Reading a nanobody interface on a pterin dehydratase, edit by edit

The target is a putative pterin-4-alpha-carbinolamine dehydratase from an Actinomycetota bacterium, possibly one domain of the full protein. The site lies mostly near its N-terminus, where a helix and the loops on either side meet a later helix. The binder is a 120-residue nanobody. Every structure and every verdict on binding here is computed, and none has been measured.

Target sequence: MRYTPLDDEAARALPQLADWNIGDGSISREFQLRSFAVIADFVRDVISASDRLDHHPDIDIRYPNRVFIRVTTHAVGGLSTHDVELATEIDSISRRV

Starting nanobody: QVQLQESGGGLVQAGGSLRLSCAASGSILSIYYTGWYRQAPGKQRELLASIDSGGITDYADSVKDRFTISRDNAKNTVYLQINSLKPEDTAVYYCNSIIIGEDGIGRVYWGQGTQVTVSS

Computed backbone of the complex, before any changes:
Amino acid sequence: MRYTPLDDEAARALPQLADWNIGDGSISREFQLRSFAVIADFVRDVISASDRLDHHPDIDIRYPNRVFIRVTTHAVGGLSTHDVELATEIDSISRRV
Amino acid sequence: QVQLQESGGGLVQAGGSLRLSCAASGSILSIYYTGWYRQAPGKQRELLASIDSGGITDYADSVKDRFTISRDNAKNTVYLQINSLKPEDTAVYYCNSIIIGEDGIGRVYWGQGTQVTVSS
């Protein structure tokens, strides 16, 4: 197992997580996209990045244009540096769509 | 047991430079992230610069041409070079680090601060 645990206070100190809600060993963010069709592009890219990083989020799609994403590391029962890496990539993807 | 200590502050004339240090001590495996902040009296604390474990840096627009963050992993120390100082840079400067301790857990620590005073 290669996860480095982070407590929630450490995650709150990271500027790259400023737009994420942090609590109970998870981080989450709702993305409001330009249209329902853009959701397909966003989710495709998030899934691709998740497979590449071997770390996967929960993704909840809500009509007309919202995606809720939650990331946690079950192996450590909370947050790890992998959650930060995935969240950072997801934010980057959201800026490109 | 893990502590951060800032140093290198002081009184300097406008246009001058200082090198601030943020040294971590104690039972440390590595420094995951460090941010340098400042707070002037009556103002909110502001993030100036950050550096991650891979050496990737980020800067606030207000200082990006004048400040440089760097790290020396062998000394567990992060530096902030602050050049072309102006009176409005007068503040207490703080470092904030996420440090992975010997238990393998990343936790946040704040230093006590170092005063920088820039005279006109």
């Amino acid at each position: 197992m290669r996860y480095t645990p982070l407590d929630d206070e450490a995650a709150r100190a990271l500027p790259q997580l400023a737009d994420w809600n942090i609590g109970d060993g998870s981080i989450s963010r709702e993305f409001q996209l330009r249209s329902f069709a853009v959701i397909a592009d966003f989710v495709r890219d998030v899934i691709s990045a998740s497979d590449r990083l071997d770390h996967h989020p929960d993704i909840d799609i809500r009509y007309p244009n919202r995606v809720f994403i939650r990331v946690t590391t079950h192996a450590v029962g909370g947050l790890s540096t992998h959650d930060v890496e995935l969240a950072t990539e997801i934010d980057s993807i959201s800026r490109r769509v | 047991q893990v502590q951060l200590q800032e140093s290198g502050g002081g009184l300097v004339q406008a246009g001058g430079s200082l090198r601030l240090s943020c040294a971590a001590s104690g039972s440390i495996l590595s420094i995951y992230y460090t941010g340098w902040y400042r707070q002037a009296p009556g103002k909110q604390r502001e993030l100036l610069a950050s550096i991650d474990s891979g050496g990737i840096t980020d800067y606030a627009d207000s200082v990006k041409d004048r400040f440089t963050i760097s790290r020396d992993n062998a000394k567990n120390t992060v530096y902030l070079q602050i050049n072309s100082l102006k009176p409005e840079d007068t503040a207490v400067y703080y470092c904030n680090s996420i440090i992975i301790g010997e238990d393998g857990i990343g936790r946040v620590y704040w230093g006590q601060g170092t005063q920088v005073t820039v005279s006109s």

Positions are numbered sequentially along each chain, with no antibody numbering scheme. On the target, the site includes loop residues T4, P5, L6, D7, L14 and P15, and helical residues E9, A10, A13, T81 and V84.

The starting nanobody covers target L14 and its surroundings with Y32 and Y33 from CDR1, while framework L47 meets target P15. CDR3 supplies I98, I100 and V108, along with backbone hydrogen bonds from G106 to target P5 and D7. All edits are to the nanobody, and each variant is built on and compared with the parent, the best design up to that point.

1. What happens when CDR3 takes both I98->S and G104->L? Result: The variant is far less likely to bind, by the model. In the parent, I98 rests against target A10 and L14, while G104 only grazes target T4 and P5. The variant cannot be placed on the target reliably. Serine removes hydrophobic bulk and leucine restricts a flexible backbone position, so either could be responsible. Neither edit is kept.

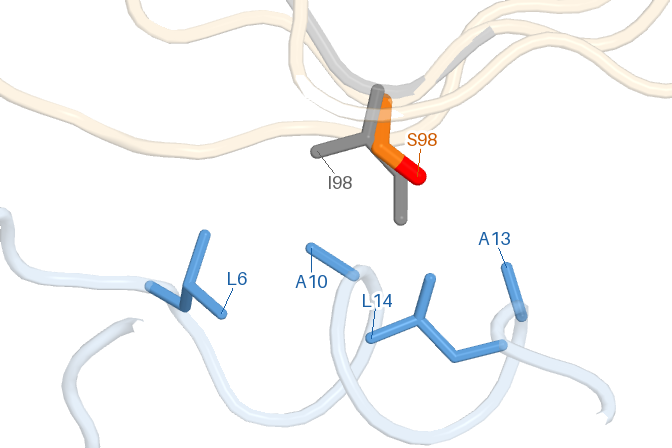
I98->S laid onto the parent's pose near target L6, A10, A13 and L14, with the old side chain gray, the new one orange and target residues blue. Dashes in these pictures mark polar contacts in a single prediction; some don't hold up in repeat predictions, and the text doesn't count them.

2. How does the CDR3 pair I100->M and R107->Y fare? Result: It is strongly disfavored by the calculation. The parent's I100 sits against target T4, and R107 lightly brushes target D7 and A10. With both replaced, no dependable binding arrangement emerges. Methionine is more flexible than isoleucine, and tyrosine removes a positive charge near an aspartate, but this variant cannot separate the two effects.

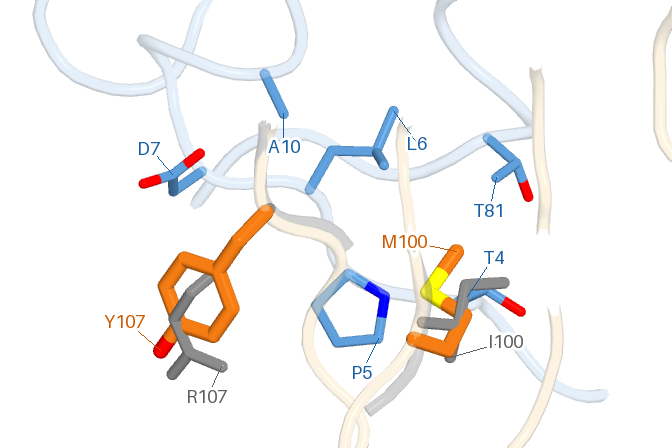
I100->M and R107->Y, with target T4, P5, L6, D7, A10 and T81.

3. What does R107->Q do by itself? Result: Predicted affinity is essentially unchanged. Glutamine makes the same faint contact with target D7 and A10 that arginine does. This suggests that the positive charge contributes little in this parent, despite the nearby aspartate. R107 stays.

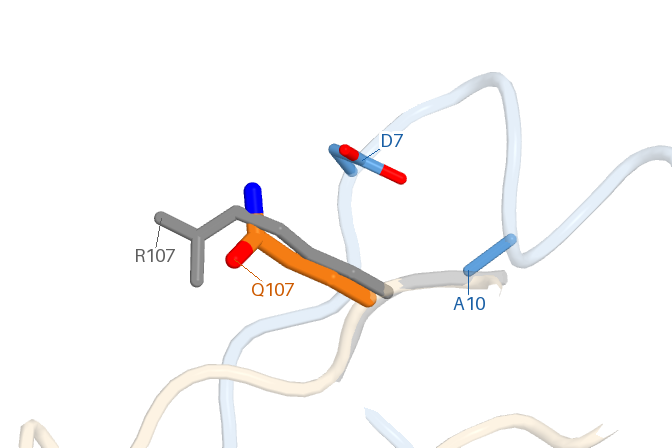
R107->Q beside target D7 and A10.

4. And G104->Y alone, in the middle of CDR3? Result: This variant comes out far behind in the prediction. The parent's glycine hardly reaches target T4 and P5, yet with tyrosine the model no longer settles on a pose. Glycine can adopt backbone angles that are costly for other residues, so the loop may need it to turn, or may lack room for a side chain. Either reading would also fit the leucine in variant 1.

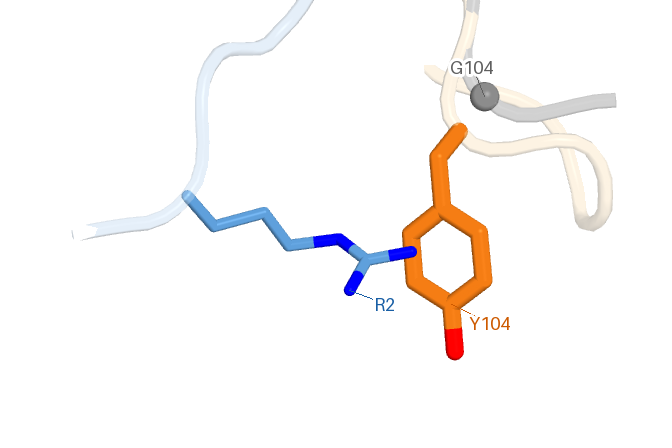
G104->Y, with target R2.

5. What if G104->Y is combined with I98->K? Result: The pair is expected to hurt badly. The parent's contacts from I98 to target A10 and L14 give way to an uncertain placement of the whole nanobody. A charged lysine looks ill suited to that nonpolar patch, but G104->Y does comparable damage alone, so we learn little about position 98.

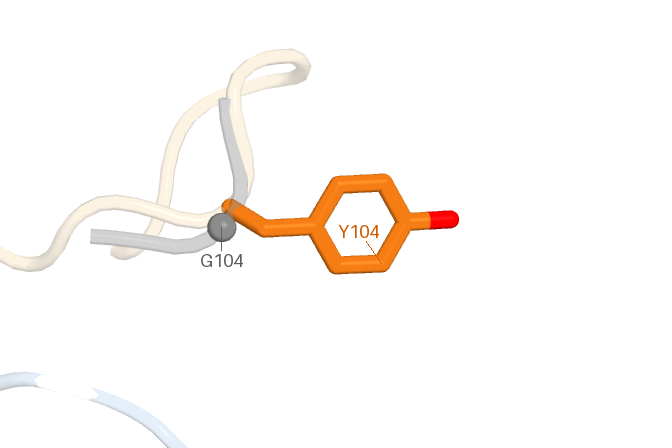
G104->Y laid onto the parent's pose, with no target residue close enough to draw.

6. Moving to CDR1, what is the effect of Y32->N? Result: Predicted affinity is much lower. The parent's tyrosine lies against target L14 and T81, linking the N-terminal part of the site to the later helix. With asparagine, the model finds no convincing complex. A short polar amide probably cannot replace the broad surface of the ring, and Y32 is retained.

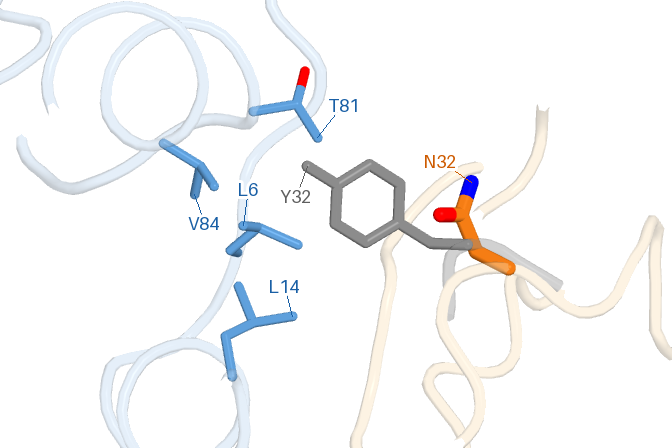
Y32->N laid onto the parent's pose, with target L6, L14, T81 and V84.

7. How does T34->S, also in CDR1, compare? Result: The variant is far more likely to bind, by the model. Neither threonine nor serine holds a consistent contact with the target, so the contacts do not explain the gain. The edit keeps a hydroxyl and removes a methyl group, which might let nearby Y32 and Y33 or the adjoining CDR3 settle differently. S34 is carried forward in the new parent.

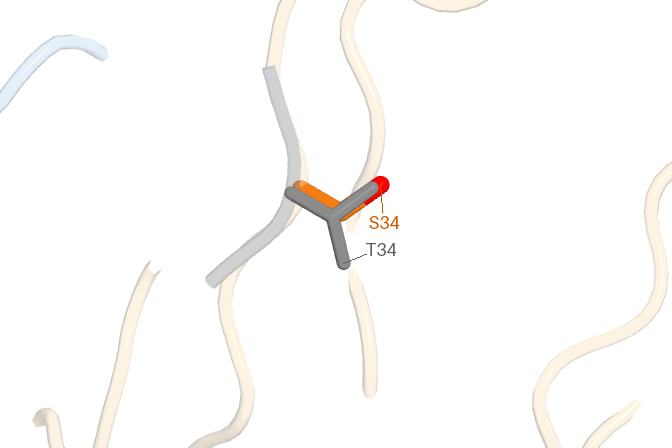
T34->S, with no target residue close enough to draw.

8. What about D52->N in CDR2? Result: It is favored by the calculation. Position 52 makes no lasting contact with the target before or after, so again there is no direct explanation. Asparagine keeps roughly the shape of aspartate without its negative charge, which could suit a site carrying the acidic D7 and E9, though that is conjecture. N52 joins S34 in the parent.

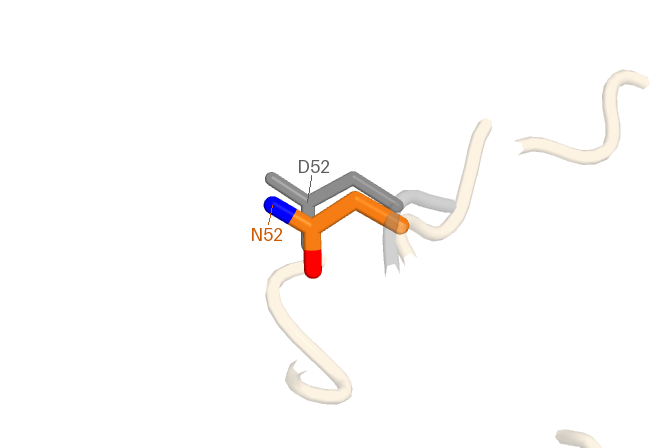
D52->N, with no target residue in drawing range.

9. What comes of pairing Y33->G in CDR1 with R107->Y in CDR3? Result: The prediction puts the variant about level with the parent. Glycine gives up the contacts that Y33 makes with target L14 and P15, while Y107 leans against target D7, which arginine only brushed. A gain may offset a loss, or both changes may matter little. Y33 is evidently dispensable in this combination, and tyrosine can be accommodated at 107. Neither edit is adopted.

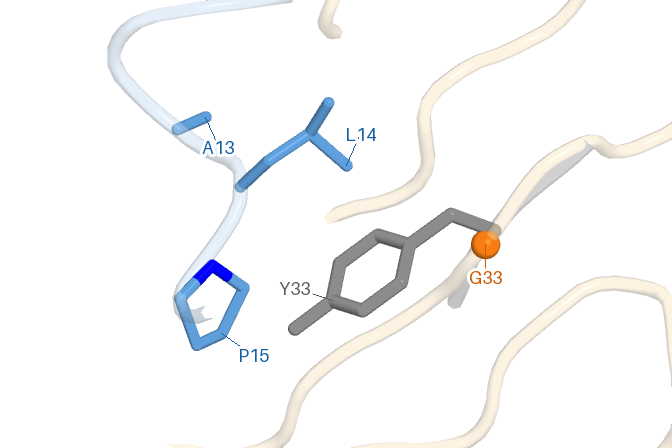
Y33->G near target A13, L14 and P15.

10. How does the CDR3 edit I100->L do on its own? Result: Predicted affinity is lower. Both side chains touch target T4, so no lost contact accounts for the drop. Leucine branches one carbon farther from the backbone than isoleucine does, which may alter the fit or the loop's preferred shape in this parent. The parent keeps I100.

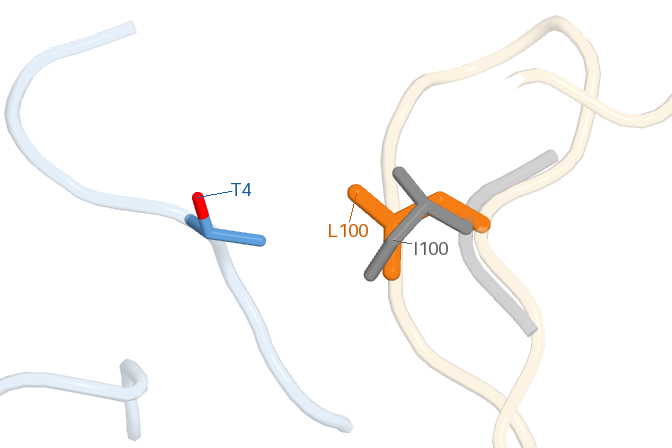
I100->L next to target T4.

11. Does I56->S in CDR2 change anything? Result: The calculation sees no real difference. Neither residue engages the target consistently. Swapping a hydrophobic side chain for a small polar one to so little effect suggests that this position lies outside the working interface. I56 remains.

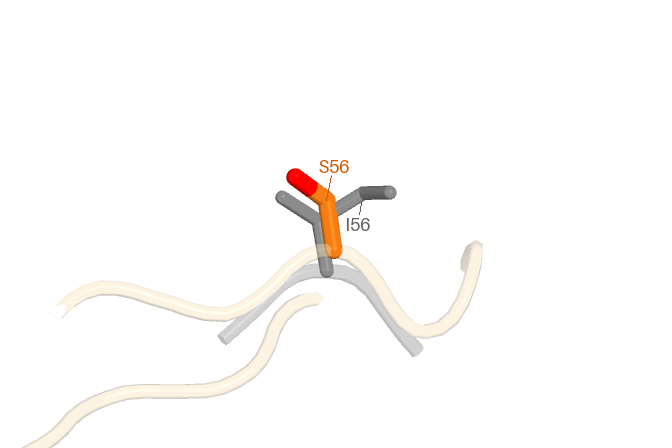
I56->S, with no target residue near enough to show.

12. What do N96->M and I98->L do together in CDR3? Result: They are heavily disfavored by the calculation. In the parent, N96 just reaches target A13, and I98 contacts target A10 and L14. The variant has no well-defined position on the target. Both new residues are hydrophobic, so nonpolar character alone does not seem to be enough. Methionine may crowd the base of the loop or leucine may have the wrong shape, and the blame cannot be assigned. Both edits are dropped.

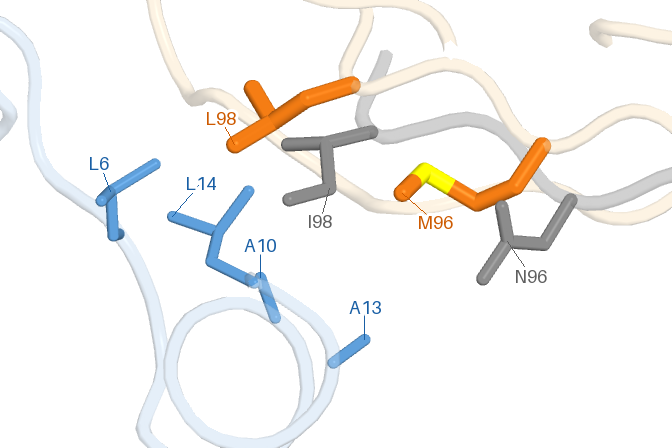
I98->L and N96->M, with target L6, A10, A13 and L14.

13. What happens when I100->L is combined with G106->L? Result: This variant comes out ahead in the prediction. L100 still touches target T4. L106 preserves glycine's backbone hydrogen bonds to target P5 and D7 and adds side-chain contact with target T4 and L6. Its neighbors engage too: I105 now rests against target D7, and R107 forms a salt bridge with it. Since I100->L alone loses ground on the same parent, the gain most likely comes from G106->L, either alone or in cooperation with L100. Both edits enter the parent.

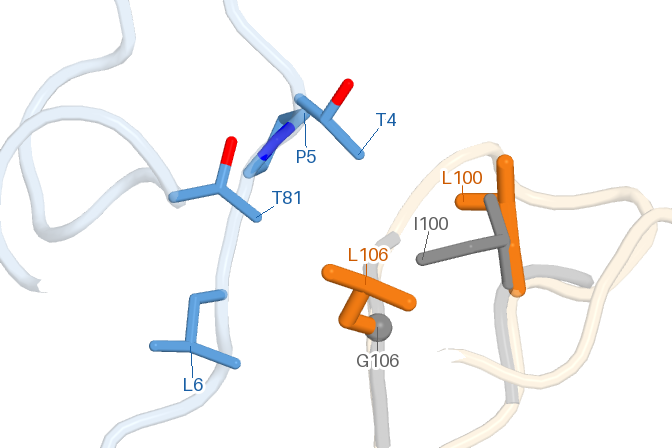
G106->L and I100->L, with target T4, P5, L6 and T81.

14. On this new parent, how does R107->K fare? Result: The variant is about as likely to bind as the parent, by the model. Lysine loses the salt bridge to target D7 and only skims D7 and A10, and I105 also loses its contact with D7. The salt bridge therefore appears to add little, in keeping with the tolerance for glutamine in variant 3. Arginine stays.

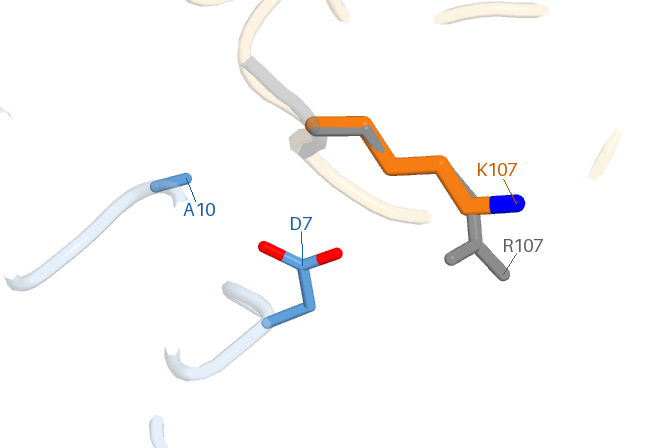
R107->K near target D7 and A10.

15. What does I105->M do in CDR3? Result: It is expected neither to help nor to hurt. Isoleucine contacts target P5 and D7, and methionine keeps both while also reaching target L6. The position seems to accept either hydrophobic shape, and the wider reach brings no clear predicted benefit. I105 is retained.

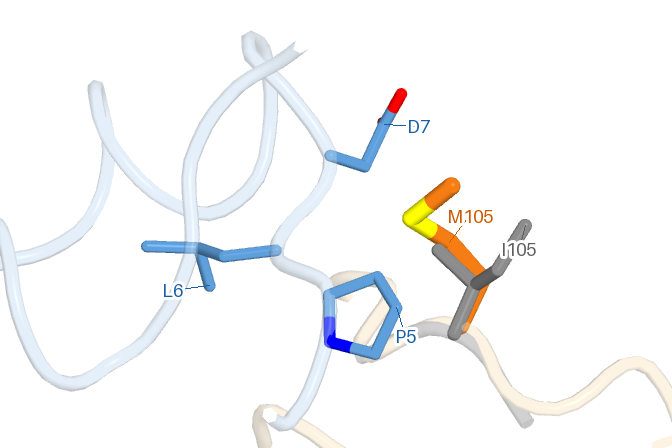
I105->M alongside target P5, L6 and D7.

16. What is the effect of L106->D? Result: Predicted affinity falls sharply. The parent's leucine covers target T4 and L6 while its backbone pairs with target P5 and D7. With aspartate, the model cannot place the nanobody with any assurance. Glycine supports binding here in the earlier models, so losing leucine's contacts is unlikely to be the whole story. A carboxylate beside nonpolar L6 and acidic D7 is probably costly in itself. Leucine stays.

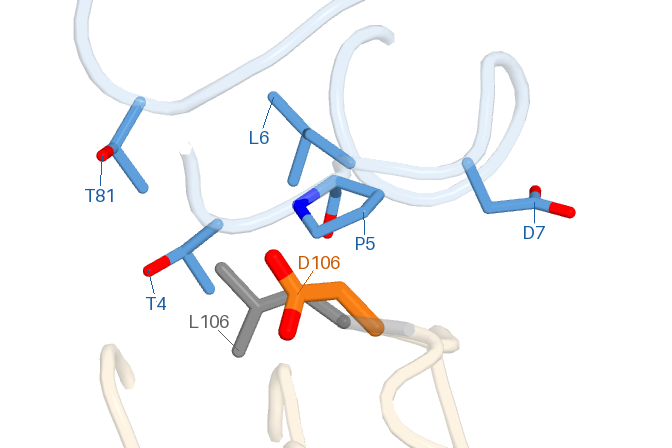
L106->D laid onto the parent's pose, with target T4, P5, L6, D7 and T81.

17. How about V108->Q, toward the end of CDR3? Result: The variant is much less likely to bind, by the model. Valine nestles against E9, A10 and A13 on the target helix, whereas the glutamine variant yields no trustworthy pose. Alanines offer a close, nonpolar surface with no side-chain hydrogen bond partners, so glutamine is probably both too long and too polar. The edit is discarded.

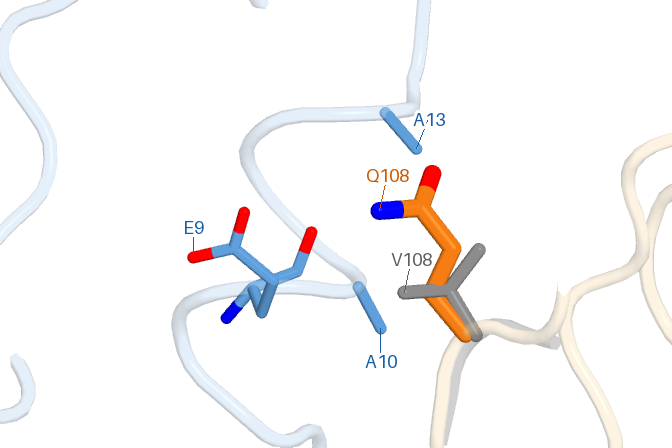
V108->Q laid onto the parent's pose, with target E9, A10 and A13.

18. And V108->I at the same position? Result: It comes out behind in the prediction, though by less than glutamine. Isoleucine keeps contact with target E9 and A10 but loses A13, and I105 slips away from target D7. One extra carbon may be enough to shift CDR3 against the helix. Together, the two substitutions suggest a tight size limit, and V108 stays.

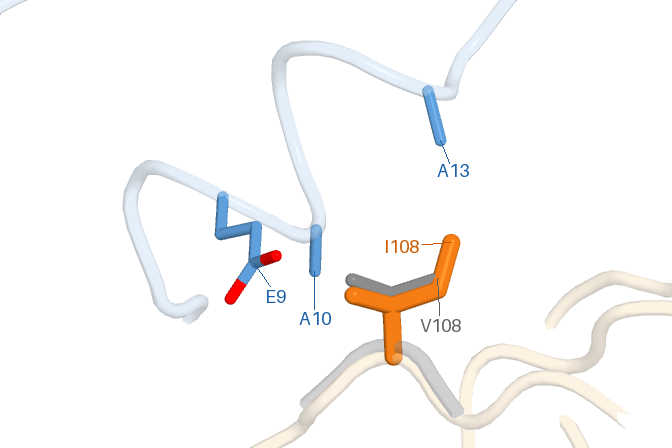
V108->I against target E9, A10 and A13.

19. What does L106->R do? Result: The calculation strongly disfavors it. In place of leucine's contacts with target T4 and L6 and its backbone bonds to P5 and D7, there is no credible docked arrangement. Although target D7 is close, a positive charge does no better than the negative one in variant 16. The likely reason is that this side chain points toward T4 and L6, where either charge would be poorly accommodated. The parent is unchanged.

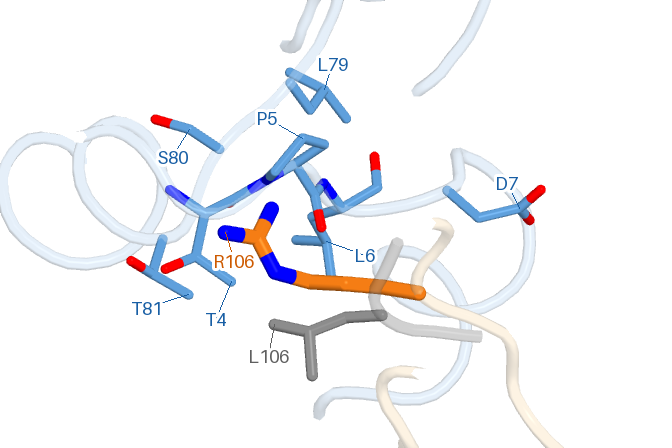
L106->R laid onto the parent's pose, with target T4, P5, L6, D7, L79, S80 and T81.

The best design overall is variant 13, which carries T34->S, D52->N, I100->L and G106->L. It is far ahead of the starting nanobody in the prediction, and its interface is modelled with confidence.

Final nanobody: QVQLQESGGGLVQAGGSLRLSCAASGSILSIYYSGWYRQAPGKQRELLASINSGGITDYADSVKDRFTISRDNAKNTVYLQINSLKPEDTAVYYCNSIILGEDGILRVYWGQGTQVTVSS

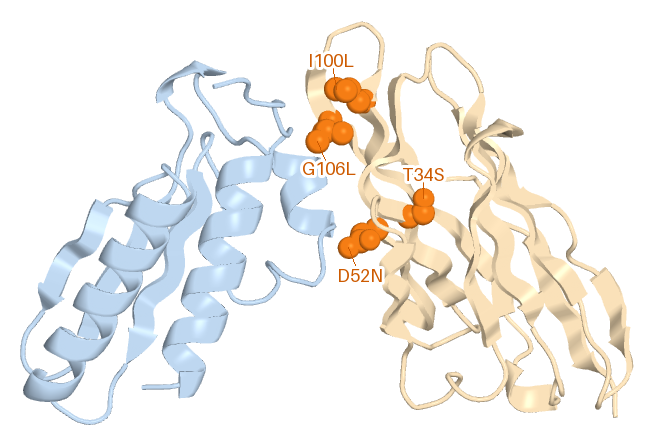
The whole final complex, with the target pale blue, the nanobody pale orange and the side chains that differ from the start as orange spheres.

What does this target want from a binder? The predictions favor a CDR3 that forms backbone hydrogen bonds with target P5 and D7, supported by closely fitted nonpolar side chains. On the nanobody, that means leucine at 106 against target T4 and L6, a compact valine at 108 against the helix, and tyrosine at 32 across target L14 and T81. I98, over target A10 and L14, is worth keeping, although it is never changed alone. At 100, leucine is favored only in company with L106. Away from direct contact, the predictions prefer serine at 34 and asparagine at 52, for reasons the contacts do not reveal.

There is more freedom at nanobody positions 56, 105 and 107, and possibly at 33. The changes to avoid, by the model, are a bulky replacement for G104, a charge of either sign at 106, a larger or polar residue at 108, and a small polar residue in place of the ring at 32.